# Editing an antibody against Campylobacter CutA

The target is the divalent-cation tolerance protein CutA from an unclassified Campylobacter: MIVLSTTASKKEAKALGKLLLEKRLVTCVQRLKIKSMYRWENTLCKAKEYLLILKTTKENLNELESIVKANHSYEVPQFVALKADFISKEYKKWLEKECKSVKNSKKNKA

The starting binder is an antibody Fv: VH: QVQLKESGPGLVQPSQTLSLTCTVSGFSLTEYFVNWVRQATGRGLEWMGGVFTIVFTEYNSALKSRLTITRDTSKSQVFLKMHSLQSEDTATYYCARLVPTNPRIGYTFDAWGQGTTVTVSS VL: DIQMTQSPASLSASLGETVTIECRASEDISNKLAWYQQKPGKSPQLLIYNAKKLETGVPSRFSGSGSGTQYSLKINSLQSEDVASYFCQHSYDFPFTFGGGTKLELK

Folding the sequences together gives this model.
């Protein structure tokens, strides 16, 4: 899974990315400085932001979203997950190995 | 009713460390941000910084080398510690609630404490 | 850092007059601008946010305008309780910065 989120500052993006890696909710965090345009209250708005590209497993999405929401300065933080149609075998093995195992966190459904 | 109150020493000597406490009521520090702003005669208002999340604290770059801002959400308190005080640090220090005005970035200070005047002795 | 330039630094006006205070940002701040009123001996109070929106309880004689880099605060029909200093502040990027202030006095 690829997850996209944004922050207002480089410092926030670094700190959030480090937290997610320390919790093993993601294997990789990539950051880009971006300029955004968006609509709000019938107005075109602009922002300077930092895009986070997070590499994770589907099983970690719920906890990942919860932690991002709790540790984000935005009122409505971006959290958009994209399913990868293809991942090279060795990359997928590394990604899954370095993410926390979710079998224990989801086994108690009943 | 939203309230913020600054407390701390009114008089401090040069080179000493300033410690201020902001006590809030009527809202939770887990849902709203509180930042520090100071006002010196002739220099206007200066944003100092604040805790935004557990992992994100931001400071004015002019002050960050000697400034630490922390909070205790269970006690509804925000703290300011600034070392190496000089006469130009004489100011009224405010804590103020920062609220979003935009779903991404955009904020305003909608509630202010009364301020506490700190004089760095001559 | 985004610099906020306020003008005038001081202003004298009579009751009932309309006054305008200007605020210029060193770059486009996309309407992420607030206006504060500070009465003598008091803490600042929010008047206007998002450049044009009145905070709850603010008299309708206050209005905000502008976009991009240029913003204005207008006080219609000046009242004696409007004697104060006025500050603009942006929140477009860190650090937040304030204008130098405008001291409004009665003639």

In the starting model, heavy-chain CDR-H2 lies against the target's helical residues K11, E12, A15 and L19, and joins CDR-H1 beside target S73. CDR-H3 reaches target Y38, W40, E49 and the loop from Y74 to V76. The light chain sits along the target's strand residues K46 to K48 and also meets its S9 and E41.

Whether an edit strengthens, weakens or preserves binding is judged by computation, and the structures too are computed rather than measured. Each mutant is built on the current lead, the best design so far, and compared with it. Numbering is sequential along each chain.

## Contacts around target K46, S73 and S9

For light-chain S30Q with K53G, the model expects binding to fall sharply. In the current lead, light-chain S30 rests against target K46 and hydrogen bonds to its backbone, while light-chain K53 forms a salt bridge with target E41. Glycine cannot keep that bridge, and glutamine may be too long for serine's place. The mutant has no reliable modelled position, and the two effects cannot be separated.

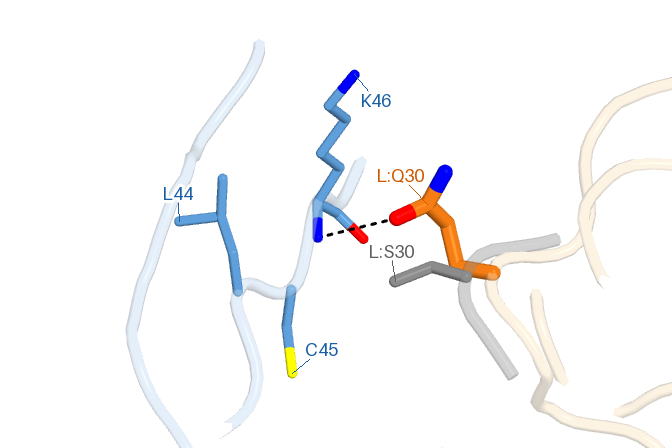
Light-chain S30Q, with the old side chain in gray, the new one in orange and target L44, C45 and K46 in blue. The close-ups each come from a single predicted structure, whose polar contacts are dashed; a bond that most other predictions lack is treated as absent in the text.

When heavy-chain F52L is introduced into the current lead, predicted binding is greatly weakened. The phenylalanine in CDR-H2 lies against target S73, and with leucine the model cannot place the antibody convincingly. Both side chains are hydrophobic, so the ring's size or flat shape may be what matters.

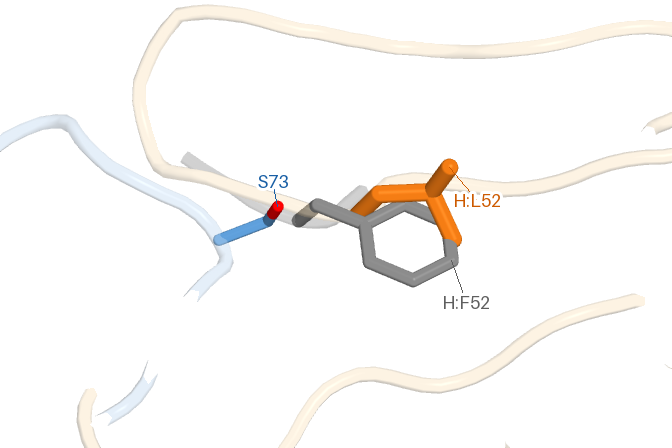
Heavy-chain F52L beside target S73.

Predicted affinity following light-chain F94Y increases, and this mutant becomes the current lead. Either ring rests on target S9 from CDR-L3. Elsewhere, heavy-chain P103 gains a backbone-to-backbone hydrogen bond with target E75, and heavy-chain R104 loses its hydrogen bond to target T6. The added hydroxyl has no evident partner, so the benefit may come from a small shift in how CDR-H3 sits.

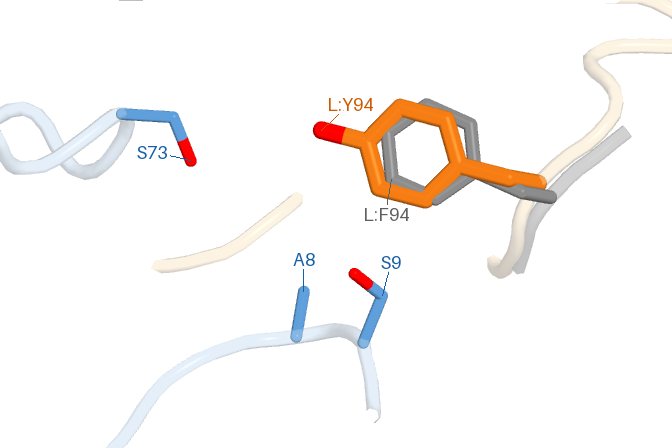
Light-chain F94Y near target A8, S9 and S73.

Modelled next is light-chain F96L, which appears to leave binding about the same and is not kept. Neither side chain makes lasting contact with the target. Light-chain K32 loses its hydrogen bond to the backbone of target K46, apparently at little cost.

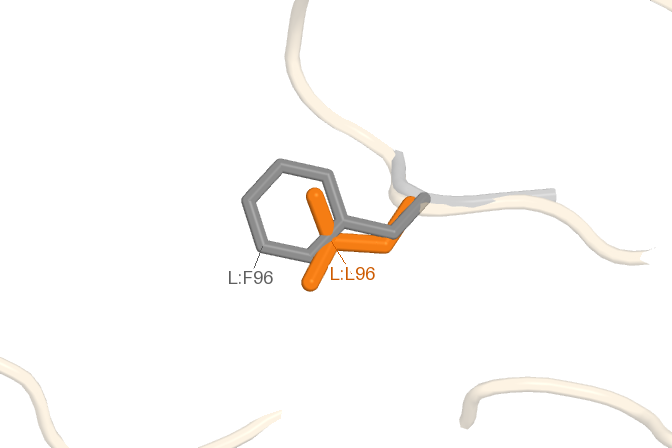
Light-chain F96L, with no target residue close enough to draw.

## The heavy chain at target K11 and E49

For heavy-chain E58D, the model expects binding to fall. Aspartate keeps the salt bridge with target K11, but heavy-chain K64 now lies close to that same lysine. The shorter acid may maintain its bridge at the price of bringing positive charges together.

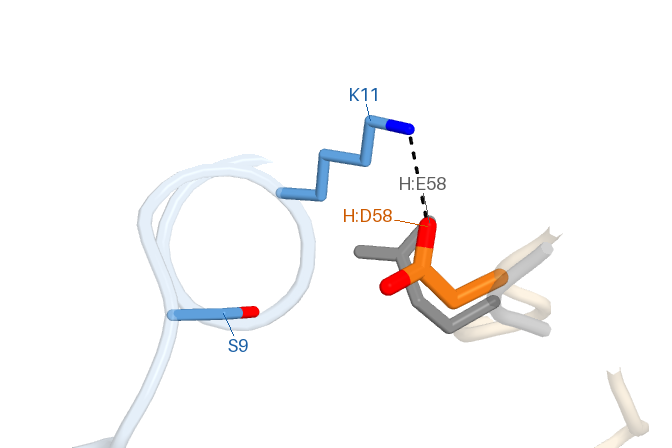
Heavy-chain E58D near target S9 and K11.

When heavy-chain F56E is introduced, predicted binding is severely weakened. The ring lies across target K11 and E12, whereas the mutant yields no dependable arrangement of the complex. Glutamate might seem a natural partner for the lysine, but it gives up a broad packing surface and may be repelled by target E12.

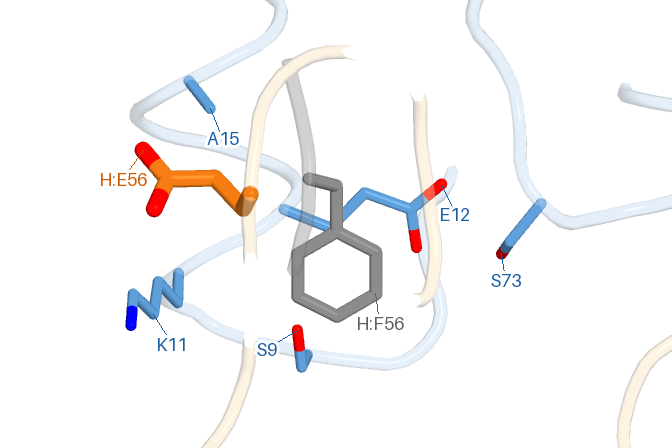
Heavy-chain F56E with target S9, K11, E12, A15 and S73.

Computed affinity following heavy-chain R104K increases, so the edit joins light-chain F94Y in the current lead. Like arginine, lysine nestles against target Y38, E49 and Y74 and forms a salt bridge with E49. Its smaller charged tip may fit more comfortably beside the tyrosines, though the unchanged contacts do not explain the gain.

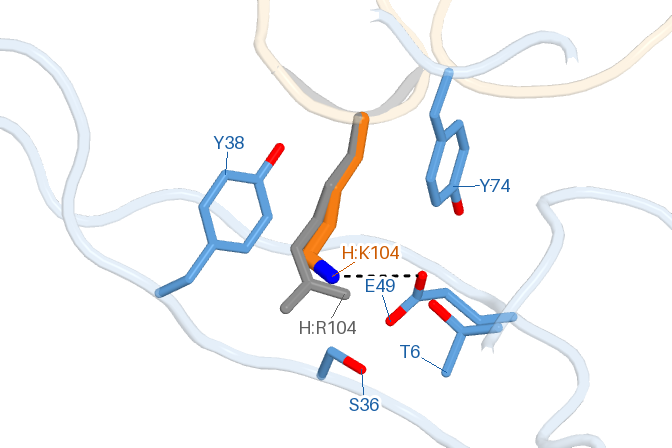
Heavy-chain R104K among target T6, S36, Y38, E49 and Y74.

## CDR-L1 along the target strand

The edit modelled here is light-chain S30R, and it appears to impair binding badly. Serine's hydrogen bond to the backbone of target K46 gives way to a complex the model cannot settle. Arginine is bulky and positive, plausibly an awkward combination so near a lysine.

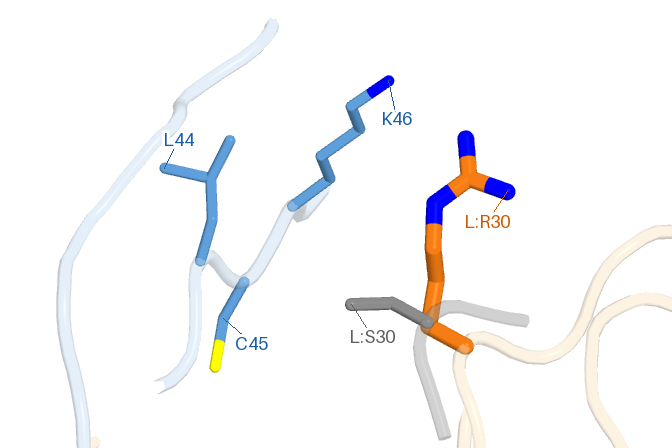
Light-chain S30R beside target L44, C45 and K46.

For light-chain D28N with S30E, the model expects binding to fall steeply. Neutral asparagine loses the salt bridge to target K46, and glutamate touches that lysine without keeping serine's backbone hydrogen bond. Light-chain K32 also loses hydrogen bonds to target Y38 and K46, and light-chain Y92 leaves target A47. Moving the negative charge along the loop seems to unsettle the whole patch, though neither edit can be blamed alone.

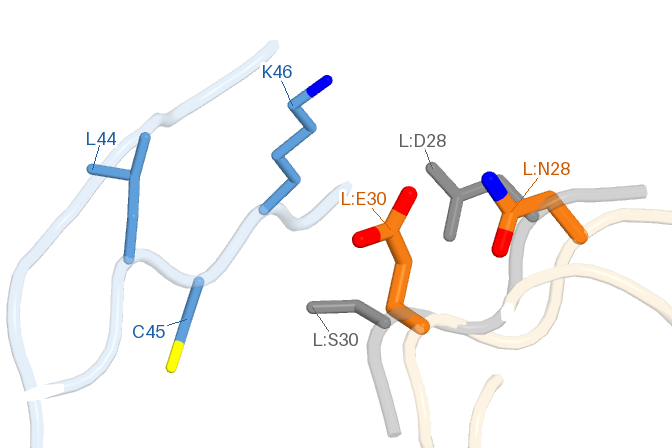
Light-chain S30E and D28N beside target L44, C45 and K46.

## Around target N71 to S73 and nearby S9

When heavy-chain F33R and I54E are introduced together, predicted binding is improved, and both enter the current lead. Arginine keeps phenylalanine's contact with target S73 and adds a hydrogen bond to its backbone, while heavy-chain T53 now touches that serine too. Heavy-chain position 54 only grazes target N71 before and after. The new hydrogen bond is an attractive explanation, but neither edit is tested alone.

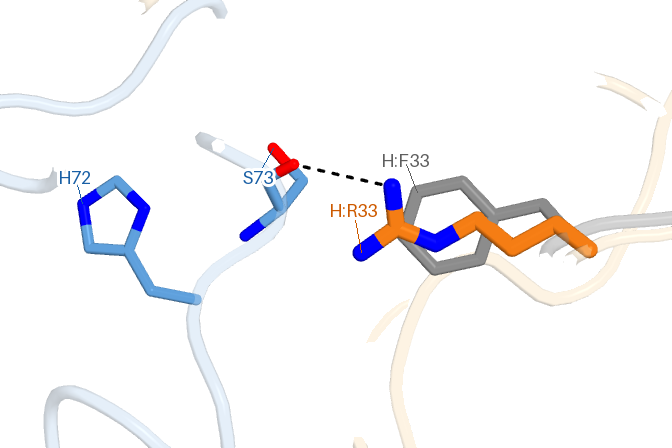
Heavy-chain F33R beside target H72 and S73.

Predicted affinity following heavy-chain T53N decreases. Threonine lies against target N71, H72 and S73, whereas asparagine touches only N71, hydrogen bonding to its backbone. Heavy-chain R33 also gains a bond to the backbone of target H72. The added hydrogen bonds apparently do not repay the lost packing.

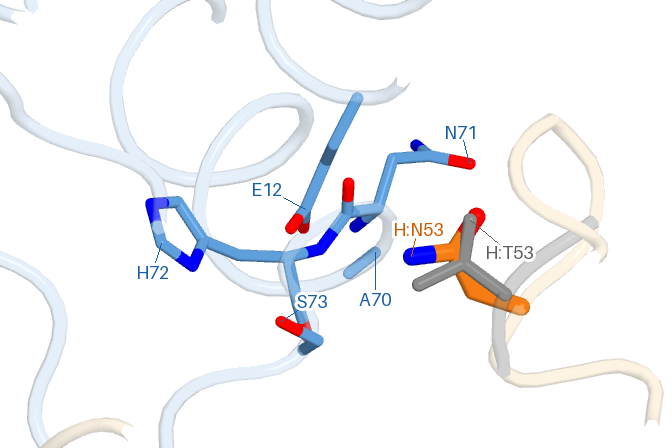
Heavy-chain T53N with target E12 and A70 to S73.

Modelled in this case is light-chain Y94L, which appears to impair binding greatly. Leucine fails to hold the ring's contact with target S9. Heavy-chain T53 also slips off target S73, although heavy-chain R33 gains a hydrogen bond to the backbone of target H72. Leucine probably lacks the reach of tyrosine or phenylalanine.

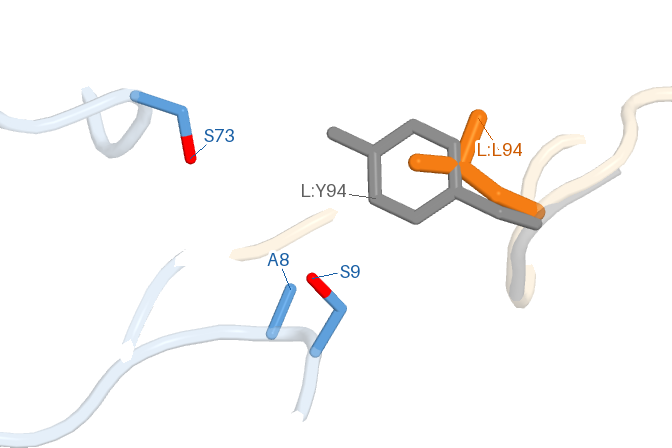
Light-chain Y94L near target A8, S9 and S73.

## CDR-H2 and the contacts at target K46 and E49

For heavy-chain T53V with light-chain S30I, the model expects a large fall in binding. Valine keeps target N71 but loses H72 and S73, while heavy-chain V55 gains contact with target N71. Isoleucine touches target C45 and K46 without serine's hydrogen bond. Light-chain D28 loses its salt bridge to target K46, and light-chain Y92 leaves target A47. Each edit removes a hydroxyl, and either could be responsible.

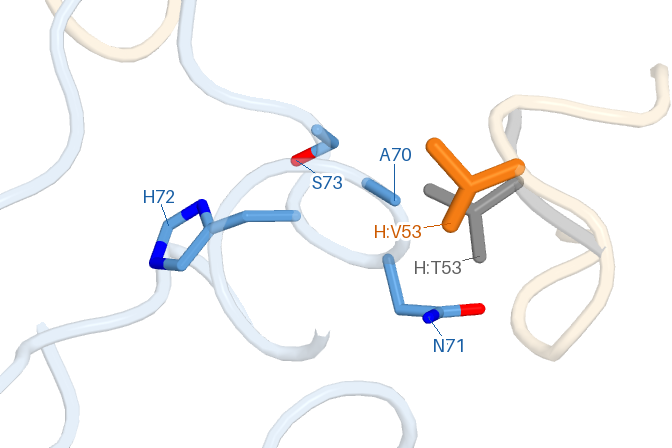
Heavy-chain T53V beside target A70, N71, H72 and S73.

When light-chain D28E is introduced, predicted binding is essentially unchanged, so the current lead stands. Glutamate preserves the salt bridge with target K46 and adds some packing against it. Charge seems to matter more than length here.

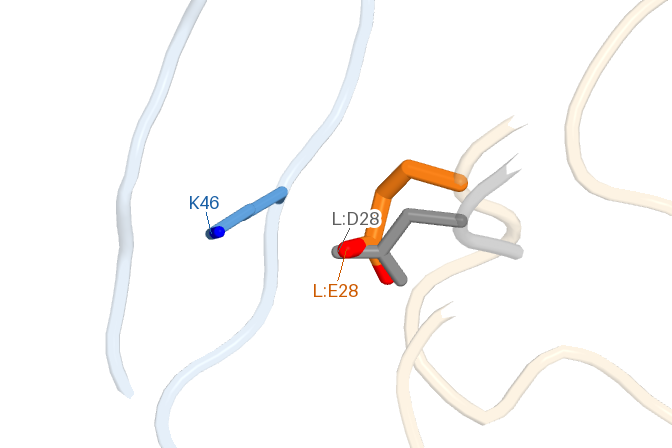
Light-chain D28E beside target K46.

Computed affinity following heavy-chain K104Y with light-chain Y94H decreases sharply. The new tyrosine still touches target Y38, E49 and Y74 but cannot form the salt bridge, and histidine loses target S9. New contacts from heavy-chain R33 to target H72 and heavy-chain F52 to target S73 do not appear to compensate. Either edit, or both, could account for the drop.

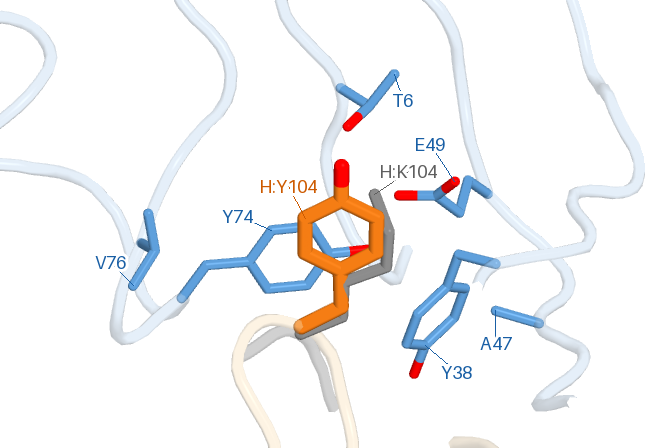
Heavy-chain K104Y among target T6, Y38, A47, E49, Y74 and V76.

## The whole interface

The best design carries light-chain F94Y and heavy-chain F33R, I54E and R104K: VH: QVQLKESGPGLVQPSQTLSLTCTVSGFSLTEYRVNWVRQATGRGLEWMGGVFTEVFTEYNSALKSRLTITRDTSKSQVFLKMHSLQSEDTATYYCARLVPTNPKIGYTFDAWGQGTTVTVSS VL: DIQMTQSPASLSASLGETVTIECRASEDISNKLAWYQQKPGKSPQLLIYNAKKLETGVPSRFSGSGSGTQYSLKINSLQSEDVASYFCQHSYDYPFTFGGGTKLELK

It is predicted to bind far better than the start, with moderate confidence in the modelled interface.

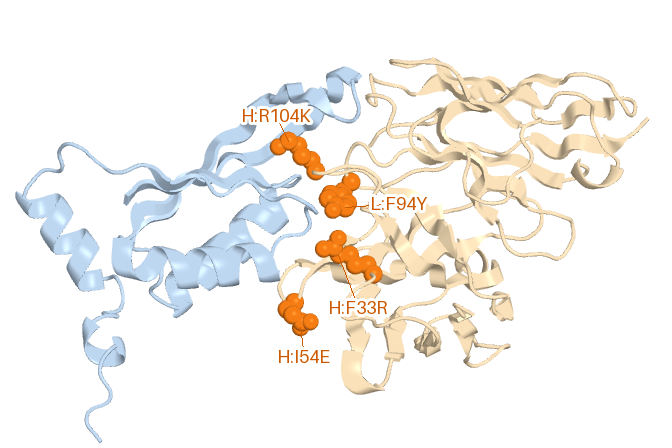
The final complex, with the target in pale blue, the binder in pale orange and side chains that differ from the start as orange spheres.

On the heavy chain, the predictions favor lysine at 104 facing target E49, and glutamate over aspartate at 58 facing target K11. They favor keeping phenylalanine at 52 and 56 and threonine at 53, which spans target N71 to S73. Arginine at 33, bonding to the backbone of target S73, is favored together with glutamate at 54.

On the light chain, they favor tyrosine at 94 against target S9, with an acid of either length at 28 and a small serine at 30 beside target K46. Every mutant with a larger residue at light-chain 30 is predicted to bind far worse, though only arginine is tested alone. Across both chains, the predictions argue against replacing contacting rings with smaller side chains, neutralizing salt bridges or trading broad packing for an extra hydrogen bond.